An antibody binding this face of the bacterial translation repressor RelE has to cover greasy side chains on a mostly helical surface while also accommodating the glutamates and arginines around them. The structures and binding effects described here are all predictions from modelled interfaces, and none is measured.

The target sequence: MSYTVVLTNPAKKQIRKLPRSVQEQIIFMLEGLSEDPRPYHSTKLVGHQTAWRIKVGQYRVIYDIFDAELVVSVVRAAHRREVYR

The starting Fv, numbered sequentially along each chain: VH: EVQLQESGPGLAKPSQTLSLTCSVTGSSITDDRWNWIRKFPGNKLEYMGYISDSGRTYYNPSLKSQISITRDTSKNHYYLQLNSVTTEDTATYYCARLASGRVTPDVWGTGTTVTVSS VL: DIVLTQSPASLPVSLGQRATISCRASKSLEEFGFYMLHWYQQKPGQPPKPLIYLASILASGVPARFSGSGSGTDFTLNIHPVEEEDAATYYCQHRFFRDTTFGGGTKLEIK

At the outset, light-chain Phe32 lies against RelE's Val5, Leu7 and Leu30, while light-chain Phe34, Met36 and Leu54 gather around its Ile27. Heavy-chain Arg102 pairs with the target's Glu24, and light-chain Arg95 with its Glu31.

The first variant changes light-chain phenylalanine 97 to threonine in CDR-L3, where the ring rests on RelE's Ser34 and Glu35 and the backbone hydrogen-bonds to its Glu31. Predicted binding is much stronger, making this the running best. Threonine keeps the hydrogen bond and settles against Glu31 itself. A compact side chain probably suits this polar, acidic stretch better than a bulky ring.

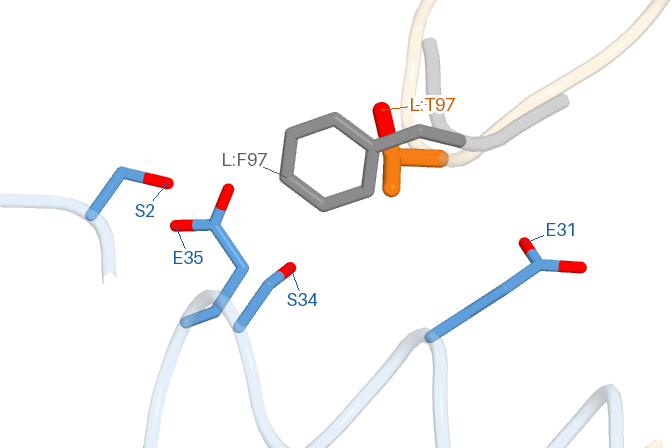
Light-chain phenylalanine 97 to threonine, with the old side chain gray, the new one orange and RelE's Ser2, Glu31, Ser34 and Glu35 blue. These views use one predicted model apiece and draw its polar contacts as dashes; the discussion ignores those that don't recur across predictions.

Next come heavy-chain serine 52 to aspartate, light-chain isoleucine 57 to asparagine and light-chain arginine 98 to lysine. Ser52 has no stable contact, Ile57 leans on the target's Arg20, and Arg98 grazes its Glu35. Predicted affinity is higher, and all three are carried forward. Asn57 adds a hydrogen bond to Arg20, and heavy-chain Gly101 gains a main-chain bond to RelE's Gln25, although light-chain Thr97 loses its bond to Glu31. An amide is a sensible partner for arginine, but its share of the gain is not isolated.

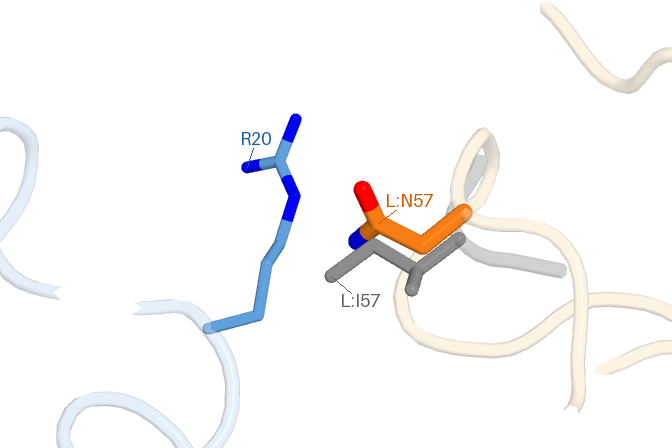
Light-chain isoleucine 57 to asparagine beside RelE's Arg20.

Heavy-chain arginine 56 to lysine is then combined with light-chain glutamate 31 to glutamine, threonine 97 to glycine and lysine 98 to glutamine. Arg56 and Lys98 brush RelE's Glu35, Thr97 sits on RelE's Glu31, and the light chain's own Glu31 has no lasting contact. The variant ranks lower than the running best. Gly97 hardly reaches the target, and Gln98 still skims Glu35 but without a positive charge. Either could contribute.

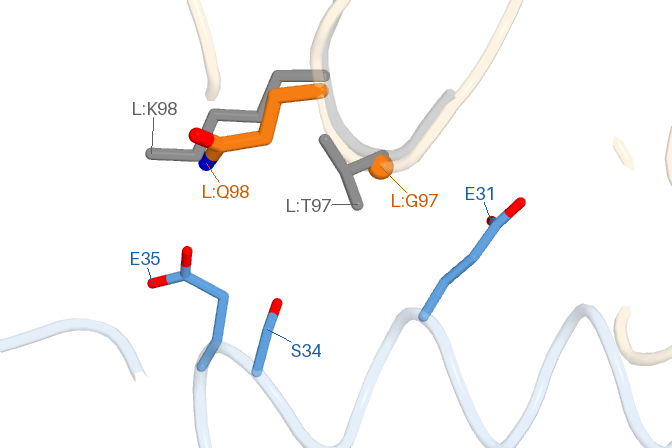
Light-chain threonine 97 to glycine and lysine 98 to glutamine near RelE's Glu31, Ser34 and Glu35.

Heavy-chain arginine 56 to lysine is also tried alone, altering only that glancing contact between CDR-H2 and the target's Glu35. Predicted binding is essentially unchanged, and the running best stays. Lysine makes no steady contact, which suggests that the arginine adds little and that the previous loss involves the light-chain mutations.

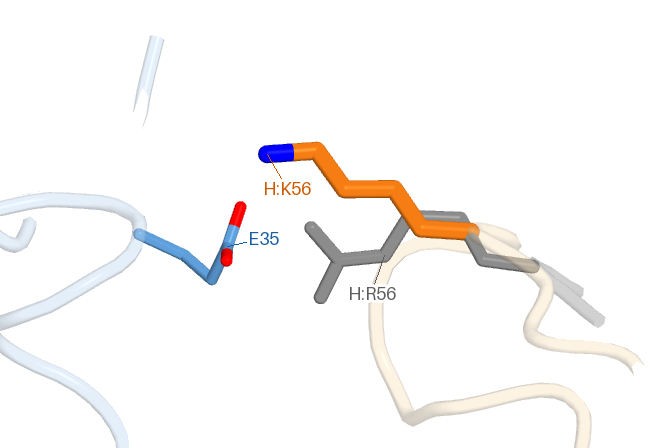
Heavy-chain arginine 56 to lysine near RelE's Glu35.

Another variant takes heavy-chain serine 100 to glycine, heavy-chain arginine 102 to glutamate and light-chain asparagine 57 to isoleucine. Ser100 rests on RelE's Phe28, Arg102 now only grazes its Glu24 and Phe28, and Asn57 bonds to its Arg20. Predicted affinity is far lower. The complex cannot be placed reliably, so there are no new contacts to read. Putting a carboxylate near Glu24 while removing Arg20's hydrogen-bond partner is a plausible cause.

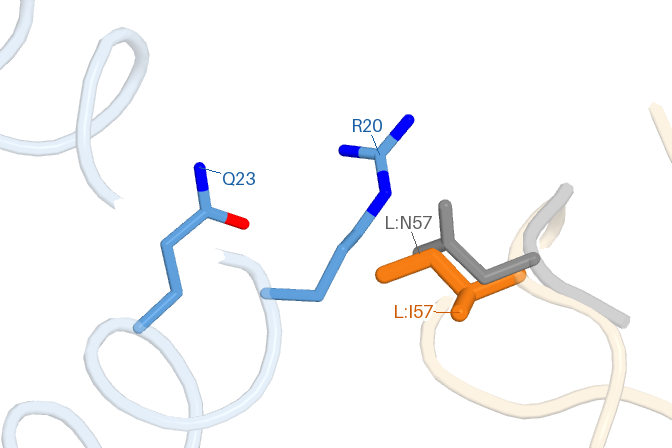
Light-chain asparagine 57 to isoleucine, laid onto the earlier design's pose, with RelE's Arg20 and Gln23.

Heavy-chain arginine 56 to histidine comes with light-chain leucine 54 to phenylalanine and threonine 97 to arginine. The old residues touch RelE's Glu35 (faintly), Ile27 and Glu31, respectively. Predicted binding is weaker. Yet Arg97 hydrogen-bonds to the target's Glu31 and Ser34 and forms a salt bridge with Glu35, while Phe54 reaches both Glu24 and Ile27, and only His56 drops out of contact. These contacts do not explain the loss, and they show that a busier interface need not rank higher.

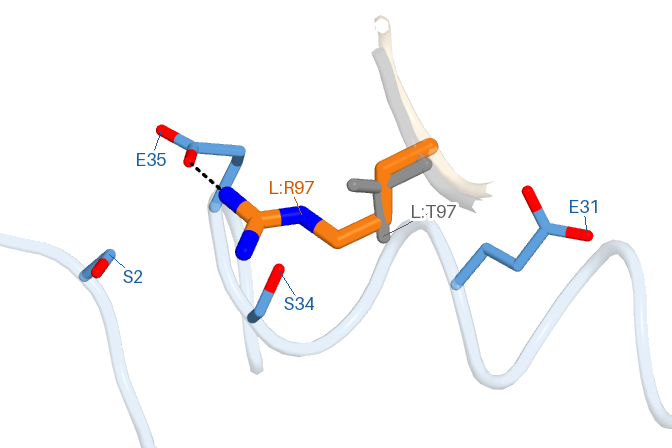
Light-chain threonine 97 to arginine with RelE's Ser2, Glu31, Ser34 and Glu35.

Light-chain phenylalanine 32 to leucine is a single mutation in CDR-L1. In the running best, this ring spans the target's Val5, Leu7, Ile27, Leu30 and Glu31. The variant ranks lower. Leucine holds Val5, Leu7 and Leu30 but loses the other two, and the bond from heavy-chain Gly101 to RelE's Gln25 disappears. It seems to fill this hydrophobic patch less fully.

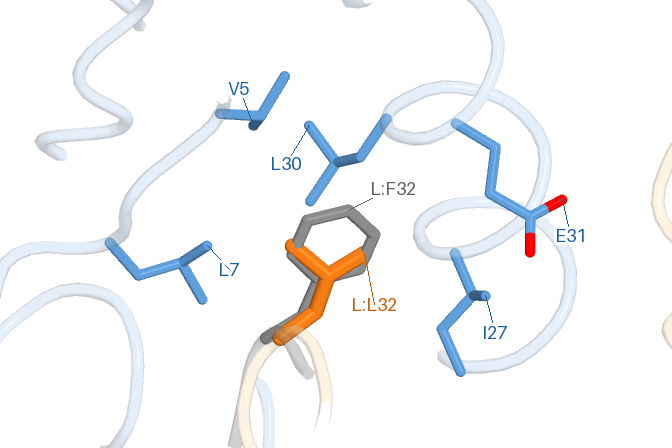
Light-chain phenylalanine 32 to leucine against RelE's Val5, Leu7, Ile27, Leu30 and Glu31.

Light-chain phenylalanine 32 to histidine puts a different ring on that patch. Predicted binding is much weaker. Histidine touches the same residues as leucine, and the Gly101 bond again goes, though light-chain Thr97 regains its bond to RelE's Glu31. The larger penalty probably reflects burying polar ring nitrogens against hydrocarbon.

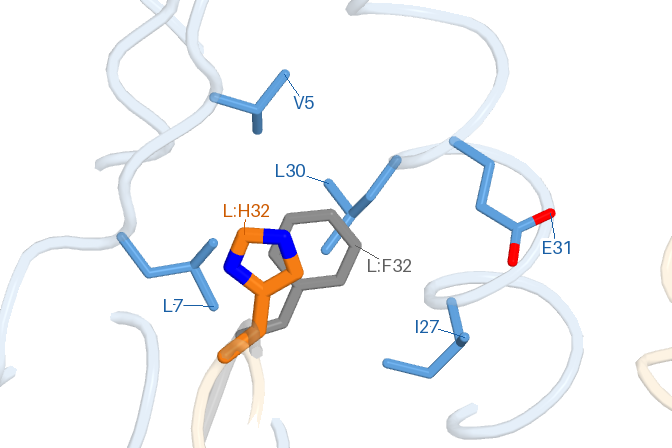
Light-chain phenylalanine 32 to histidine against RelE's Val5, Leu7, Ile27, Leu30 and Glu31.

Light-chain phenylalanine 32 to valine is tried with light-chain phenylalanine 96 to asparagine and heavy-chain glycine 101 to tryptophan. Besides Phe32's patch, this involves Phe96's packing on the target's Glu31 and Gly101's bond to its Gln25. The variant ranks far lower, and no trustworthy pose emerges. Valine may underfill the patch and tryptophan may crowd CDR-H3, but the effects cannot be separated.

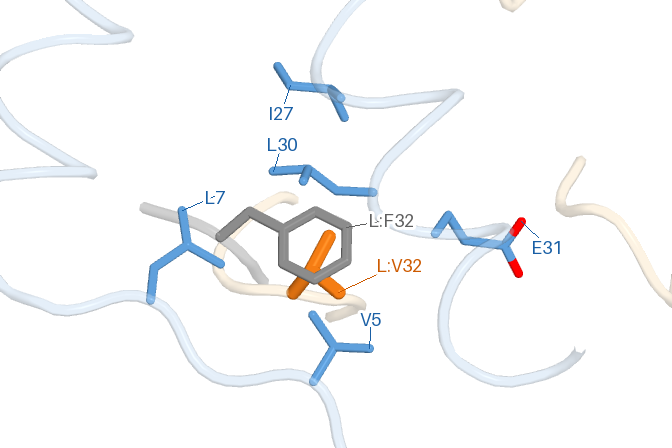
Light-chain phenylalanine 32 to valine with RelE's Val5, Leu7, Ile27, Leu30 and Glu31.

Heavy-chain arginine 56 to glutamine removes the charge that brushes the target's Glu35. Predicted affinity stays about level, so Arg56 remains. Like lysine, glutamine finds no steady partner, as expected of a peripheral position.

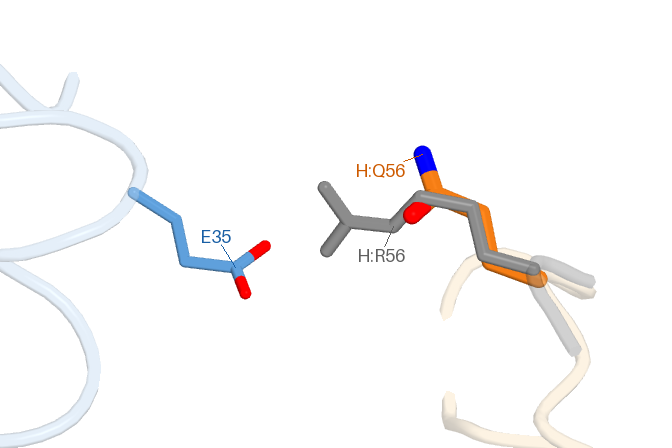
Heavy-chain arginine 56 to glutamine near RelE's Glu35.

The next variant joins heavy-chain serine 100 to tyrosine and glycine 101 to proline with light-chain phenylalanine 32 to tyrosine and tyrosine 53 to leucine. The originals meet RelE's Phe28, its Gln25, the hydrophobic patch and its Glu24, in that order. Predicted binding is far weaker. Tyr100 leaves Phe28 for the target's Met29, His41 and Ile54 and bonds to its Lys55 backbone. Pro101 touches Gln25 without a hydrogen bond, Tyr32 keeps most of the patch, and Leu53 still meets Glu24. Proline's missing backbone NH and a hydroxyl in the greasy patch are both possible costs.

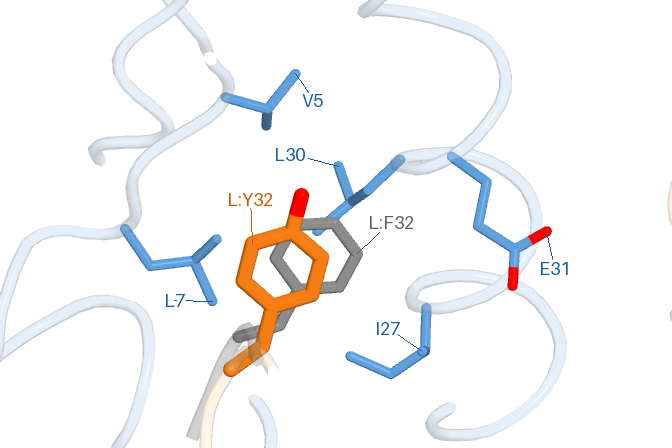
Light-chain phenylalanine 32 to tyrosine with RelE's Val5, Leu7, Ile27, Leu30 and Glu31.

Heavy-chain valine 103 to leucine accompanies light-chain tyrosine 53 to leucine, asparagine 57 to valine and phenylalanine 96 to leucine. Val103 packs against RelE's Glu24 and Ile27, with a backbone bond to Glu24; the others touch its Glu24, Arg20 and Glu31, respectively. Predicted affinity drops a long way. The hydrogen bonds to Glu24, Arg20 and Gln25 all vanish, Leu53 scarcely reaches Glu24, and both Leu96 and light-chain Thr97 let go of Glu31. Closer contact between light-chain Lys98 and Glu35 apparently cannot offset this general loosening.

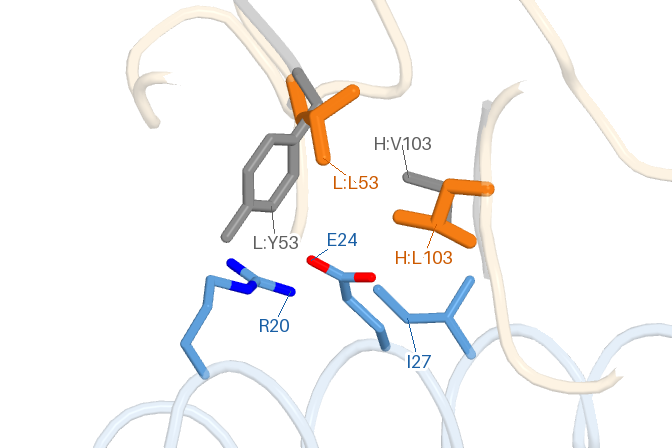
Heavy-chain valine 103 to leucine and light-chain tyrosine 53 to leucine near RelE's Arg20, Glu24 and Ile27.

Heavy-chain arginine 102 to tyrosine is grouped with light-chain leucine 54 to phenylalanine, arginine 95 to histidine and lysine 98 to arginine. Arg102 skims the target's Glu24 and Phe28, Leu54 covers its Ile27, Arg95 pairs with its Glu31, and Lys98 grazes its Glu35. This ranks far below the running best, with no dependable pose. Removing two arginines from an acidic face may be responsible, although Phe54 has also appeared in an earlier weaker prediction.

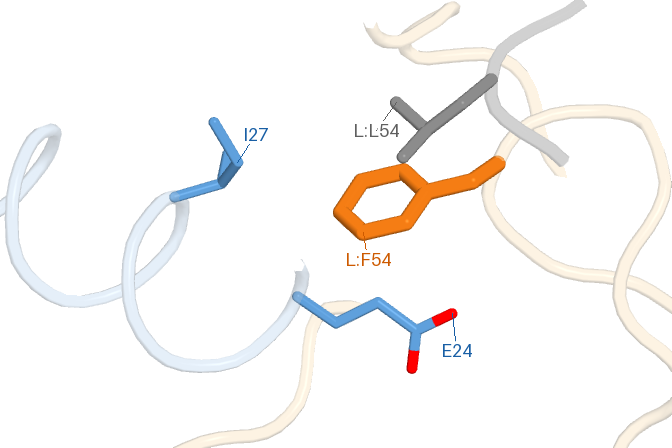
Light-chain leucine 54 to phenylalanine near RelE's Glu24 and Ile27.

Heavy-chain isoleucine 29 to valine, serine 54 to arginine and threonine 104 to methionine come with light-chain threonine 97 to isoleucine. Only Thr97 steadily touches RelE, at Glu31. Predicted binding is stronger, and this becomes the running best. Ile97 packs against Glu31 and restores the backbone hydrogen bond, while the heavy-chain trio stays out of contact. Isoleucine shares threonine's beta-branching, which may suit this loop, but indirect help from the other mutations cannot be excluded.

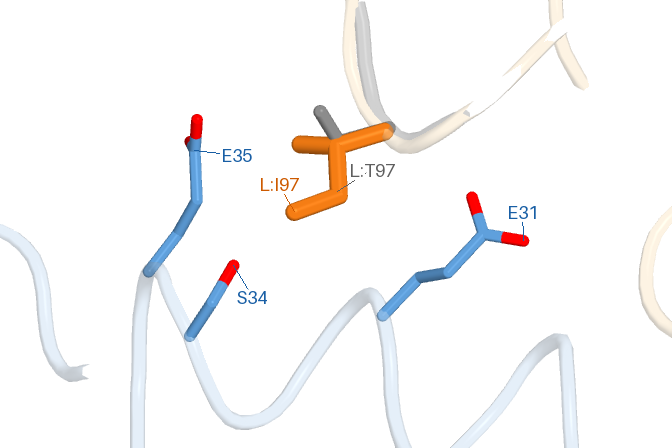
Light-chain threonine 97 to isoleucine with RelE's Glu31, Ser34 and Glu35.

Light-chain phenylalanine 32 to leucine returns on this new background, where the ring touches the target's Val5, Leu7 and Leu30. Predicted affinity is again lower. Leucine keeps those same partners, so the difference probably lies in how completely it covers them.

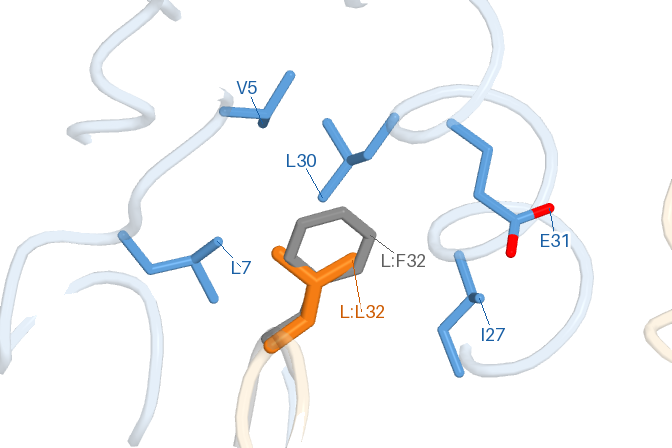
Light-chain phenylalanine 32 to leucine with RelE's Val5, Leu7, Ile27, Leu30 and Glu31.

Heavy-chain arginine 102 to tyrosine is then tried with light-chain phenylalanine 32 to histidine, glycine 33 to valine and leucine 54 to methionine. Arg102 now forms a salt bridge with RelE's Glu24, Phe32 fills the patch, Gly33's backbone bonds to the target's Arg16, and Leu54 covers its Ile27. Predicted binding is much weaker, and the antibody shifts. Tyr102 makes only glancing contact, His32 leaves the patch, and Val33 and Met54 move to RelE's Lys12 and Arg20. Heavy-chain Arg33 picks up its Phe28 and Glu31, but light-chain Phe96's packing and Ile97's bond to Glu31 are lost. Too many anchors seem to go at once.

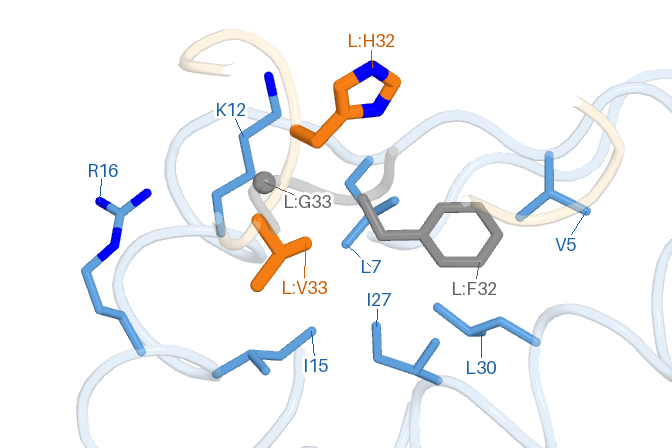
Light-chain phenylalanine 32 to histidine and glycine 33 to valine with RelE's Val5, Leu7, Lys12, Ile15, Arg16, Ile27 and Leu30.

Light-chain asparagine 57 to glutamine lengthens the amide that packs against and hydrogen-bonds to the target's Arg20. The variant ranks about the same, and Asn57 stays. Glutamine preserves both interactions, presumably because arginine is flexible enough to meet either length.

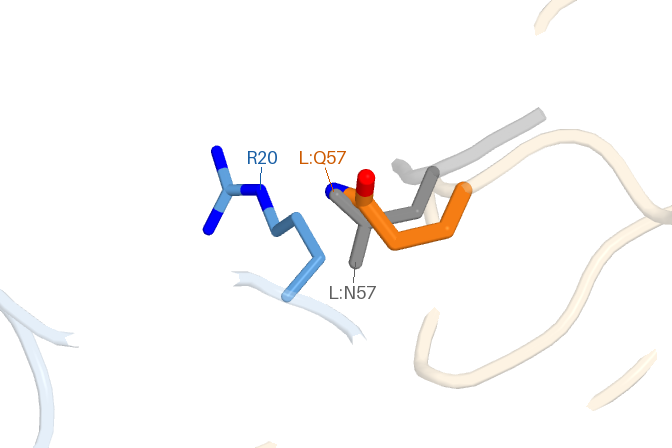
Light-chain asparagine 57 to glutamine beside RelE's Arg20.

The overall best therefore carries heavy-chain Val29, Asp52, Arg54 and Met104 with light-chain Asn57, Ile97 and Lys98. It ranks far higher than the start, and its interface is modelled with confidence.

Its sequence: VH: EVQLQESGPGLAKPSQTLSLTCSVTGSSVTDDRWNWIRKFPGNKLEYMGYIDDRGRTYYNPSLKSQISITRDTSKNHYYLQLNSVTTEDTATYYCARLASGRVMPDVWGTGTTVTVSS VL: DIVLTQSPASLPVSLGQRATISCRASKSLEEFGFYMLHWYQQKPGQPPKPLIYLASNLASGVPARFSGSGSGTDFTLNIHPVEEEDAATYYCQHRFIKDTTFGGGTKLEIK

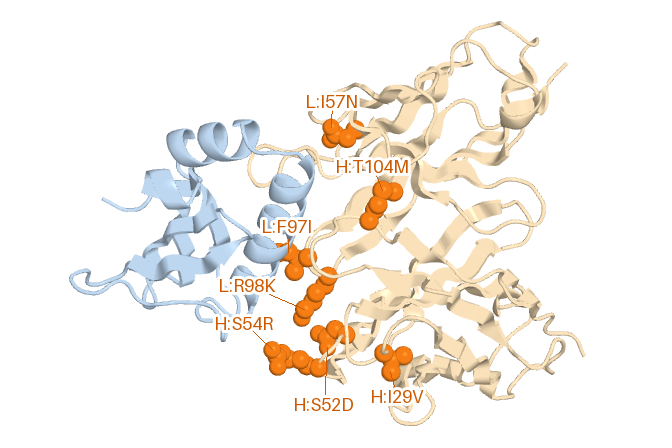
The whole final complex, with RelE pale blue, the antibody pale orange and side chains that differ from the start as orange spheres.

For this target, the predictions favor phenylalanine at light-chain 32, covering RelE's Val5, Leu7 and Leu30; leucine and especially histidine rank lower. At light-chain 97 they favor a beta-branched threonine or isoleucine against the target's Glu31, and at light-chain 57 either amide beside its Arg20. Heavy-chain 56 tolerates lysine or glutamine.

Other preferences rest on grouped mutations or retained contacts and are less certain. RelE's Ile27 stays covered by light-chain Phe34, Met36 and Leu54 and heavy-chain Val103, while light-chain Tyr53 and Phe96 lie on its Glu24 and Glu31. Heavy-chain Arg102 and light-chain Arg95 and Lys98 supply positive partners for the target's Glu24, Glu31 and Glu35. The predictions argue against phenylalanine at light-chain 97, smaller or polar residues on the hydrophobic patch, and combinations that strip those charges or disturb the backbone bonds from light-chain Gly33 and heavy-chain Val103.